A minibinder against an Enterococcus faecalis UvrC-family transcriptional regulator

The surface this binder covers on the UvrC-family transcriptional regulator of Enterococcus faecalis is mostly loop, with a little strand, and mixes aromatic and charged side chains. The structures and binding effects described here are model predictions, and experiments might disagree.

Target: MVARKKYDHFGIEIGRWNRDNVVNKIECDCGQLANKVRGKHEFFECADCGRCYHKERGEYVIKKTI

Starting 87-residue binder: SGKDLKEVKKYLSKKEIDKIIRITKNRVRLVGPRNLSKKDRKKFEGFIALHIEHALEKKGLIKKVSPKTIDRAGAILLIIIIAMLLN

Modelled complex:
Amino acid sequence: MVARKKYDHFGIEIGRWNRDNVVNKIECDCGQLANKVRGKHEFFECADCGRCYHKERGEYVIKKTI
Amino acid sequence: SGKDLKEVKKYLSKKEIDKIIRITKNRVRLVGPRNLSKKDRKKFEGFIALHIEHALEKKGLIKKVSPKTIDRAGAILLIIIIAMLLN
């Protein structure tokens, strides 16, 4: 089970060295990036495939859409 | 305007604001505060706005301050940060 890669606003992967940076993008299952949706609580959307993600118990998990 | 930052400060503590300033200063130093292009400035404004929004999210206050107010507060905070680094 591999944790989903996360990136800051500059596209830099978040790891030990920059844990204070806010997640702006996450890996989408389609191979592209899902972007944080402003104004929504911990919600991400991939513009390429339409998948949506939200944070549950510290992990970003796909929010079911049809 | 300074009203937008004042609005954000109604909900975020000095400690929270200082953390955002510190993280942003560290990133601006890497690029060089005298060498920021228009594109760099917009990127840093977005970076600050995202951190403000995240701090509000953690407190359950994301609906108290509009995204536009947050964006404008971020722009003001960047101006302040650049002035700090150049002085």
């Amino acid at each position: 089970m591999v944790a989903r890669k996360k990136y800051d606003h500059f596209g830099i992967e978040i790891g030990r060295w920059n844990r204070d940076n806010v997640v702006n993008k996450i890996e989408c299952d389609c191979g592209q990036l899902a972007n944080k949706v402003r104004g929504k609580h911990e919600f991400f959307e991939c513009a390429d495939c339409g998948r949506c993600y939200h944070k549950e118990r510290g992990e970003y998990v796909i929010k079911k859409t049809i | 305007s300074g009203k937008d930052l004042k609005e954000v400060k109604k909900y975020l503590s000095k400690k929270e604001i200082d953390k955002i300033i510190r993280i942003t200063k560290n990133r601006v130093r890497l690029v060089g505060p005298r060498n920021l292009s228009k594109k760099d400035r917009k990127k840093f404004e977005g970076f600050i706005a995202l951190h403000i929004e995240h701090a509000l999210e953690k407190k359950g206050l994301i609906k108290k301050v509009s995204p536009k107010t947050i964006d404008r507060a971020g722009a003001i905070l960047l101006i302040i940060i650049i002035a700090m680094l150049l002085n």

Initially, the binder's helix 2 met the target's Asp8, Phe10 and Asp20. Helix 3 ran from the target's His9 and Phe10 past Val22 to Lys36, Arg38 and His41, and helix 4 also reached Arg38. Each step was built on the best design so far, the reference, and compared with it.

Against the starting reference, F44K/E57Q likely lost heavily on binding. In helix 3, Phe44 had rested against the target's Phe10, and Glu57 had formed a salt bridge with its Lys36. The variant could not be placed reliably, so either the missing ring or the altered charges might have been responsible.

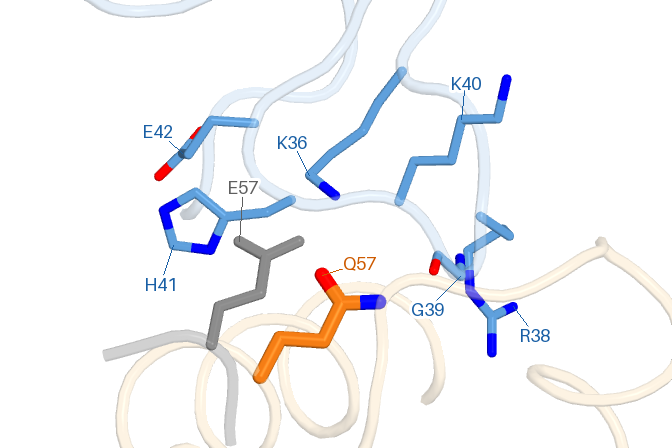
E57Q overlaid on the reference pose near target Lys36, His41 and Glu42, with the old side chain gray, the new one orange and target residues blue. Only one of the repeated predictions is pictured each time, with dashes for its possible hydrogen bonds; the text follows the consensus of the predictions, so the two can differ.

The binder was next changed by K43E/F47Q/E53D, and predicted binding was severely impaired. Lys43 and Phe47 had lain against the target's His9 and Phe10, while Glu53 bridged its Lys36 and Arg38. No dependable pose emerged, plausibly because both ends of the helix 3 contact were disturbed.

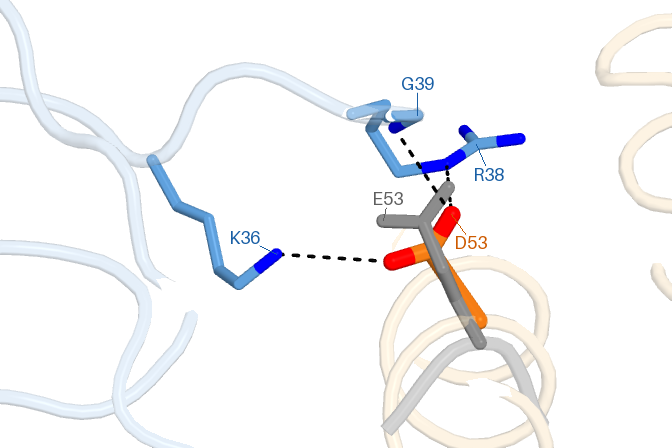
E53D with target Lys36, Arg38 and Gly39.

When L50Y/P67T was modeled, the complex was destabilized. The larger Tyr50 kept the target's His9 but exchanged Asn24 for Lys36 and Arg38. In helix 4, Thr67 touched the target's Arg38 without the backbone hydrogen bond that Pro67 had made. Either rearrangement could have carried the cost.

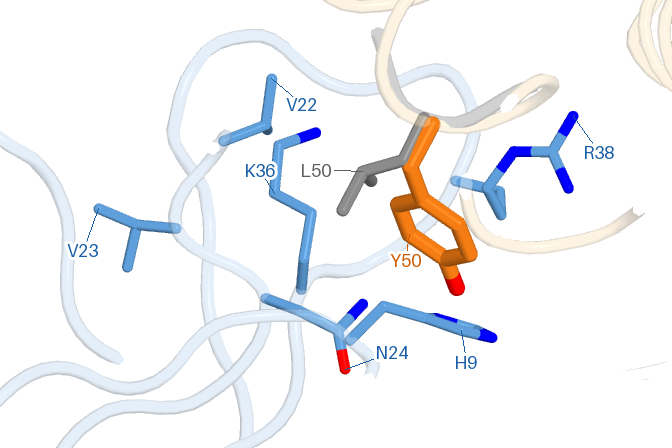
L50Y with target His9, Asn24, Lys36 and Arg38.

Compared with the reference, E53P/I70V likely lost by a wide margin. Its pose was uncertain. Ile70 had only grazed the target's Arg38, which makes the proline the stronger suspect: it removed the carboxylate serving two salt bridges and may have distorted helix 3.

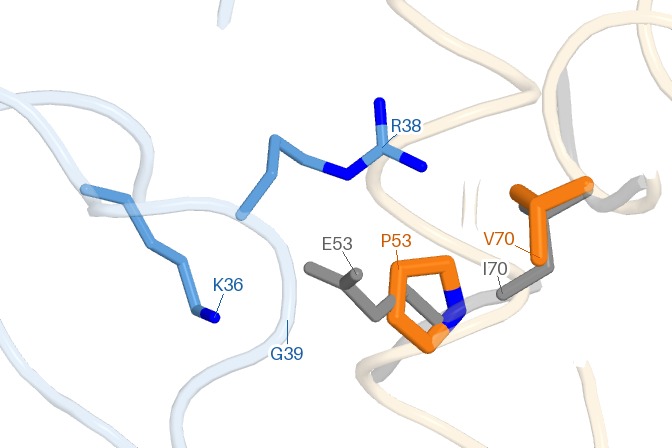
E53P/I70V overlaid on the reference pose near target Lys36, Arg38 and Gly39.

The swaps I23S/F47L impaired predicted binding. Ile23, in helix 2, had leaned on the target's Asp20, and Phe47 on its His9 and Phe10. Both replacements offer less surface for packing, a possible explanation, though there was no trustworthy pose to check it against.

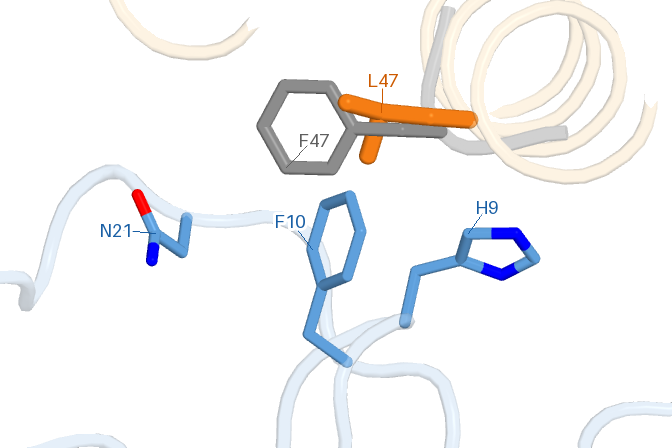
F47L with target His9, Phe10 and Asn21.

With I23R/F47N/D71Y, the modeled complex was strongly destabilized. Arg23 might in principle have paired with the target's Asp20, but the binder also gave up the Phe47 ring and the salt bridge from Asp71 to the target's Arg38. Where it would sit remained unresolved.

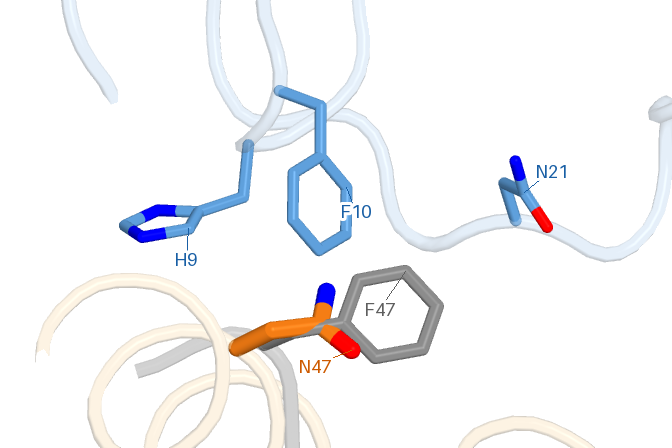
F47N with target His9, Phe10 and Asn21.

Against the reference, F47Q/E53R likely lost badly. A polar amide replaced the ring beside the target's His9 and Phe10, and a positive charge replaced the acid facing its Lys36 and Arg38. Repulsion is a reasonable guess, but no credible arrangement was obtained.

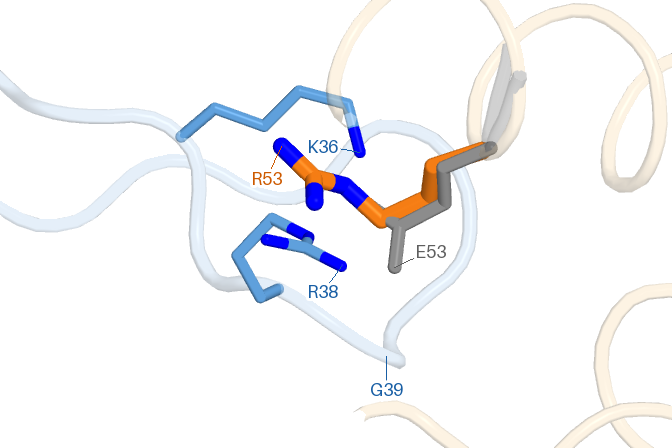
E53R overlaid on the reference pose near target Lys36, Arg38 and Gly39.

Changing the binder by F44Q/E53K/D71L greatly impaired predicted binding. This removed both acids paired with the target's Arg38, along with a ring that had met its Phe10. The pose was again indeterminate, and the starting design remained the reference.

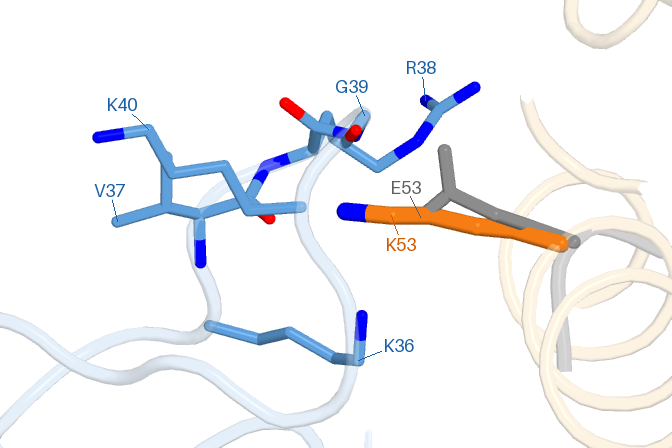
E53K overlaid on the reference pose near target Lys36, Arg38 and Gly39.

When K43P/P67L/I79P was modeled, the complex was stabilized, and this became the reference. Pro43 preserved the backbone hydrogen bond to the target's His9 and the contact with Phe10. Leu67 traded a backbone hydrogen bond for packing against the target's Arg38 and Gly39, while position 79 stayed off the interface. Binder Leu50 also picked up Arg38, though binder Ile62 left Lys40. The new packing may have helped, but no swap was tested alone.

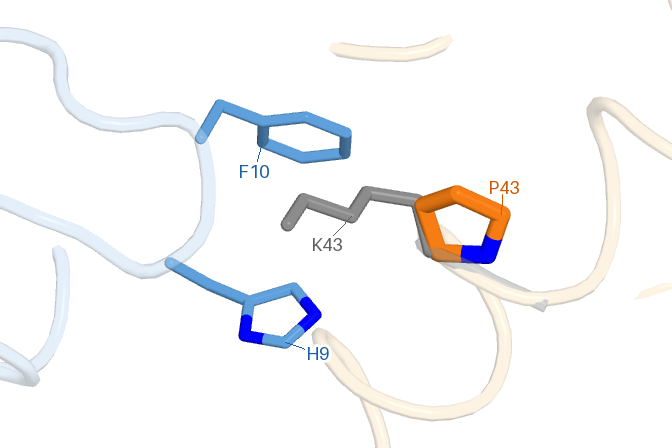
K43P with target His9 and Phe10.

Against this new reference, E57D/T69I likely won on binding, and both swaps were kept. The shorter Asp57 gave up the salt bridge to the target's Lys36 and hydrogen-bonded to its His41, still near the like-charged Glu42. Ile69 made no lasting contact. Binder His51 gained the target's Asn21 and binder Ile62 recovered Lys40, suggesting a better overall seating.

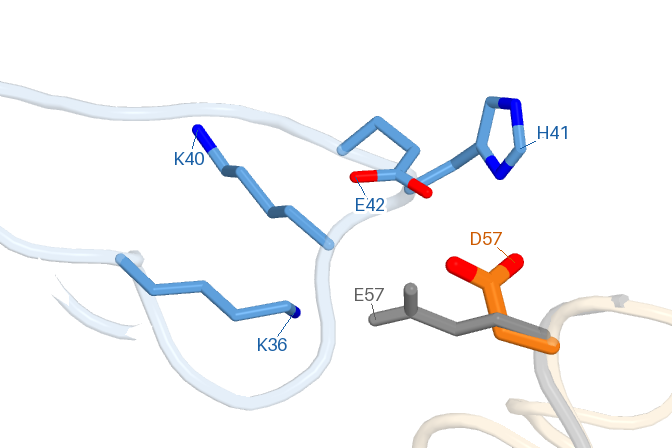
E57D with target Lys36, Lys40, His41 and Glu42.

The binder was then changed by R27K/E53D/D57E, and predicted binding fell sharply. Lys27 and Glu57 formed salt bridges with the target's Asp8 and Lys36, respectively, but the His41 hydrogen bond disappeared. Asp53 held only the target's Arg38, losing Lys36 and the Gly39 backbone. Binder Ile62 and Leu67 also slipped off Lys40 and Gly39. The new salt bridges apparently could not compensate.

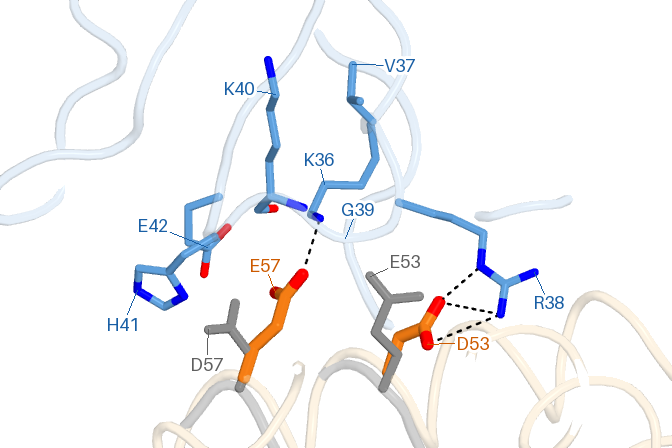
D57E/E53D with target Lys36, Arg38, Gly39 and His41.

Modeling E53D/D71N gave a less stable complex. Asn71 reduced the salt bridge with the target's Arg38 to a hydrogen bond. Asp53 again reached only Arg38, and binder Ile62 and Leu67 lost the same contacts as before. That repetition suggests aspartate at 53 is too short to hold this loop.

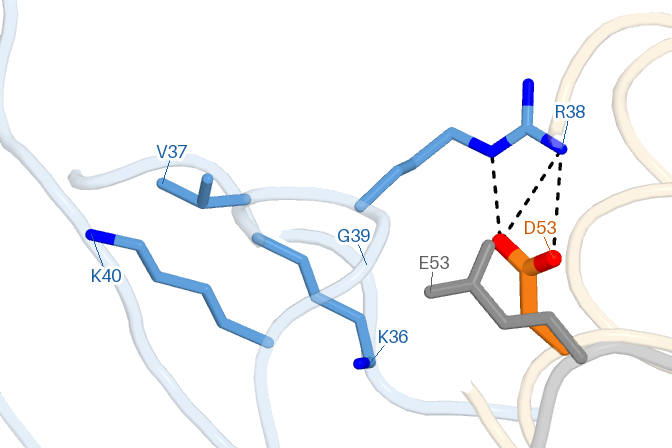
E53D with target Lys36, Arg38, Gly39 and Lys40.

Relative to the reference, R27A/V28I likely won, and it was carried forward. Ala27 only brushed the target's Phe10, where Arg27 had packed, and Ile28 made no persistent contact. The gains lay elsewhere on helix 2: Asn26 hydrogen-bonded to the backbone of the target's Trp17, Leu30 settled against that residue, and Val31 met Phe10. Removing the long arginine may have let the helix lie closer.

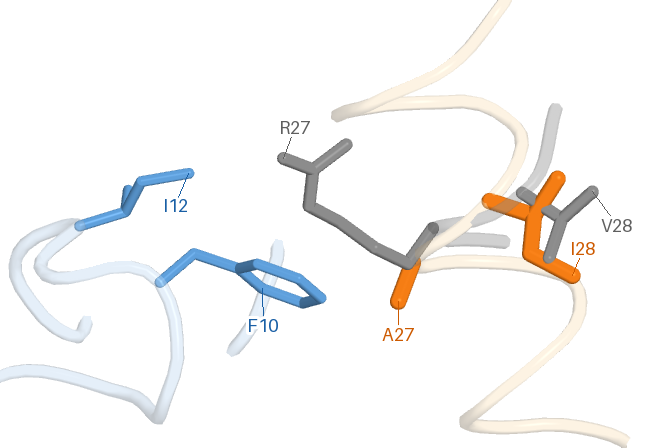
R27A/V28I with target Phe10 and Ile12.

The swaps H51M/D71F severely impaired predicted binding. Met51 still touched the target's Val22 but lost Asn21 and the histidine's hydrogen bond to the Val22 backbone. Phe71 left the target's Arg38, which also lost its salt bridge with binder Glu53. New contacts to that arginine from binder Gly46 and Leu50 seemed a poor substitute, and binder Asn26 let go of Trp17.

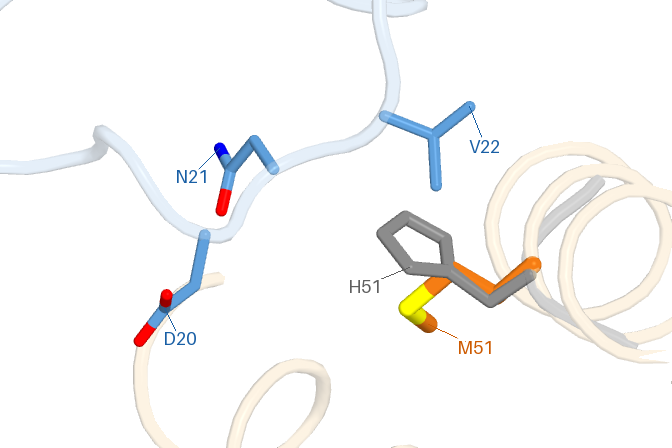
H51M with target Asp20, Asn21 and Val22.

When L30Q/D57N/L67N was modeled, the complex was destabilized. Gln30 stayed on the target's Trp17, Asn57 touched its His41 without a hydrogen bond, and Asn67 kept Arg38 but not Gly39. Binder Pro43 and Ile62 also parted from the target's Phe10 and Lys40. Several small losses probably added up.

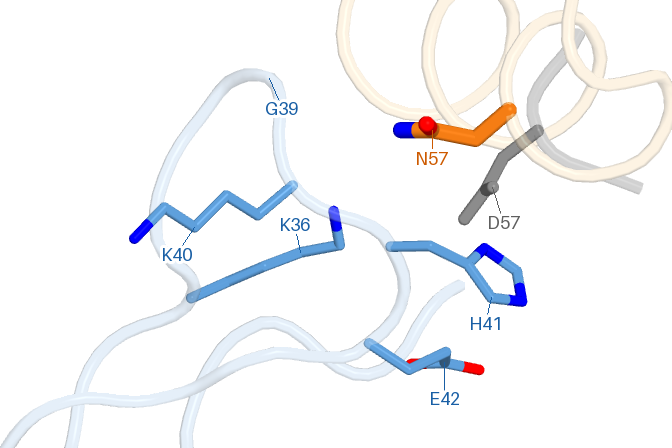
D57N with target Lys36, Lys40, His41 and Glu42.

Against the reference, P43I/H51F likely lost on binding. Ile43 reproduced the proline's contacts. Phe51 spread across the target's Asp20, Asn21 and Val22 but, like methionine, did not hydrogen-bond to the Val22 backbone. Binder Asn26 lost its bond to Trp17 again, and binder Val31 left Phe10, hinting that His51 helps position helix 2.

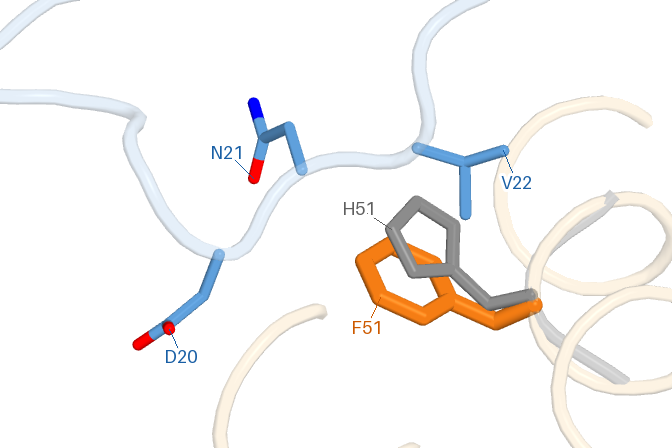
H51F with target Asp20, Asn21 and Val22.

Changing the binder by R22M/E53G impaired predicted binding. Arg22, in helix 2, had formed a salt bridge with the target's Asp20, and Glu53 had engaged its Lys36, Arg38 and Gly39. Neither replacement held any contact, and binder Leu67 lost Gly39. The missing charge pairs were the likely cause.

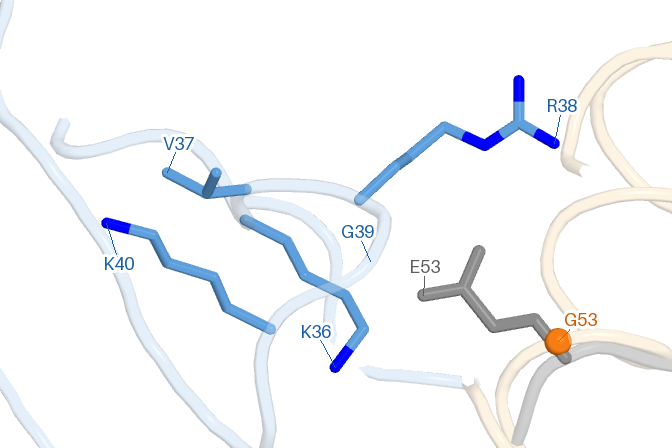
E53G with target Lys36, Arg38 and Gly39.

The best design overall therefore carried R27A/V28I/K43P/E57D/P67L/T69I/I79P. It was predicted to bind far better than the start, with a confidently modeled interface.

Final binder: SGKDLKEVKKYLSKKEIDKIIRITKNAIRLVGPRNLSKKDRKPFEGFIALHIEHALDKKGLIKKVSLKIIDRAGAILLPIIIAMLLN

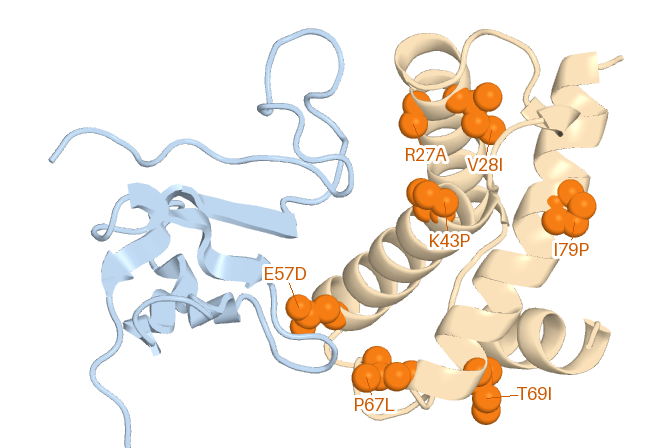
The final complex, with the target pale blue, the binder pale orange and side chains that differ from the start shown as orange spheres.

The predictions favor a binder that meets the target's basic patch with acids and its aromatic residues with nonpolar packing, though swaps always came in groups, so individual preferences are inferences. Glu53 has the best support, reaching the target's Lys36, Arg38 and Gly39 backbone, with Asp71 as a second partner for Arg38. Nearby, the models favor Asp57 for hydrogen bonding to the target's His41, and nonpolar Ile62 and Leu67 along that loop.

The target's His9 and Phe10 appear to want phenylalanines at binder positions 44 and 47, with Pro43 and Leu50 alongside, while its Val22 backbone suits the hydrogen-bonding His51. On helix 2, the favored arrangement has a small residue at 27, Asn26 and Leu30 on the target's Trp17, Val31 on its Phe10, and Arg22 and Ile23 at its Asp20. The predictions argue against shortening or reversing the acid at 53, neutralizing 71, removing either phenylalanine ring, or making 51 purely hydrophobic.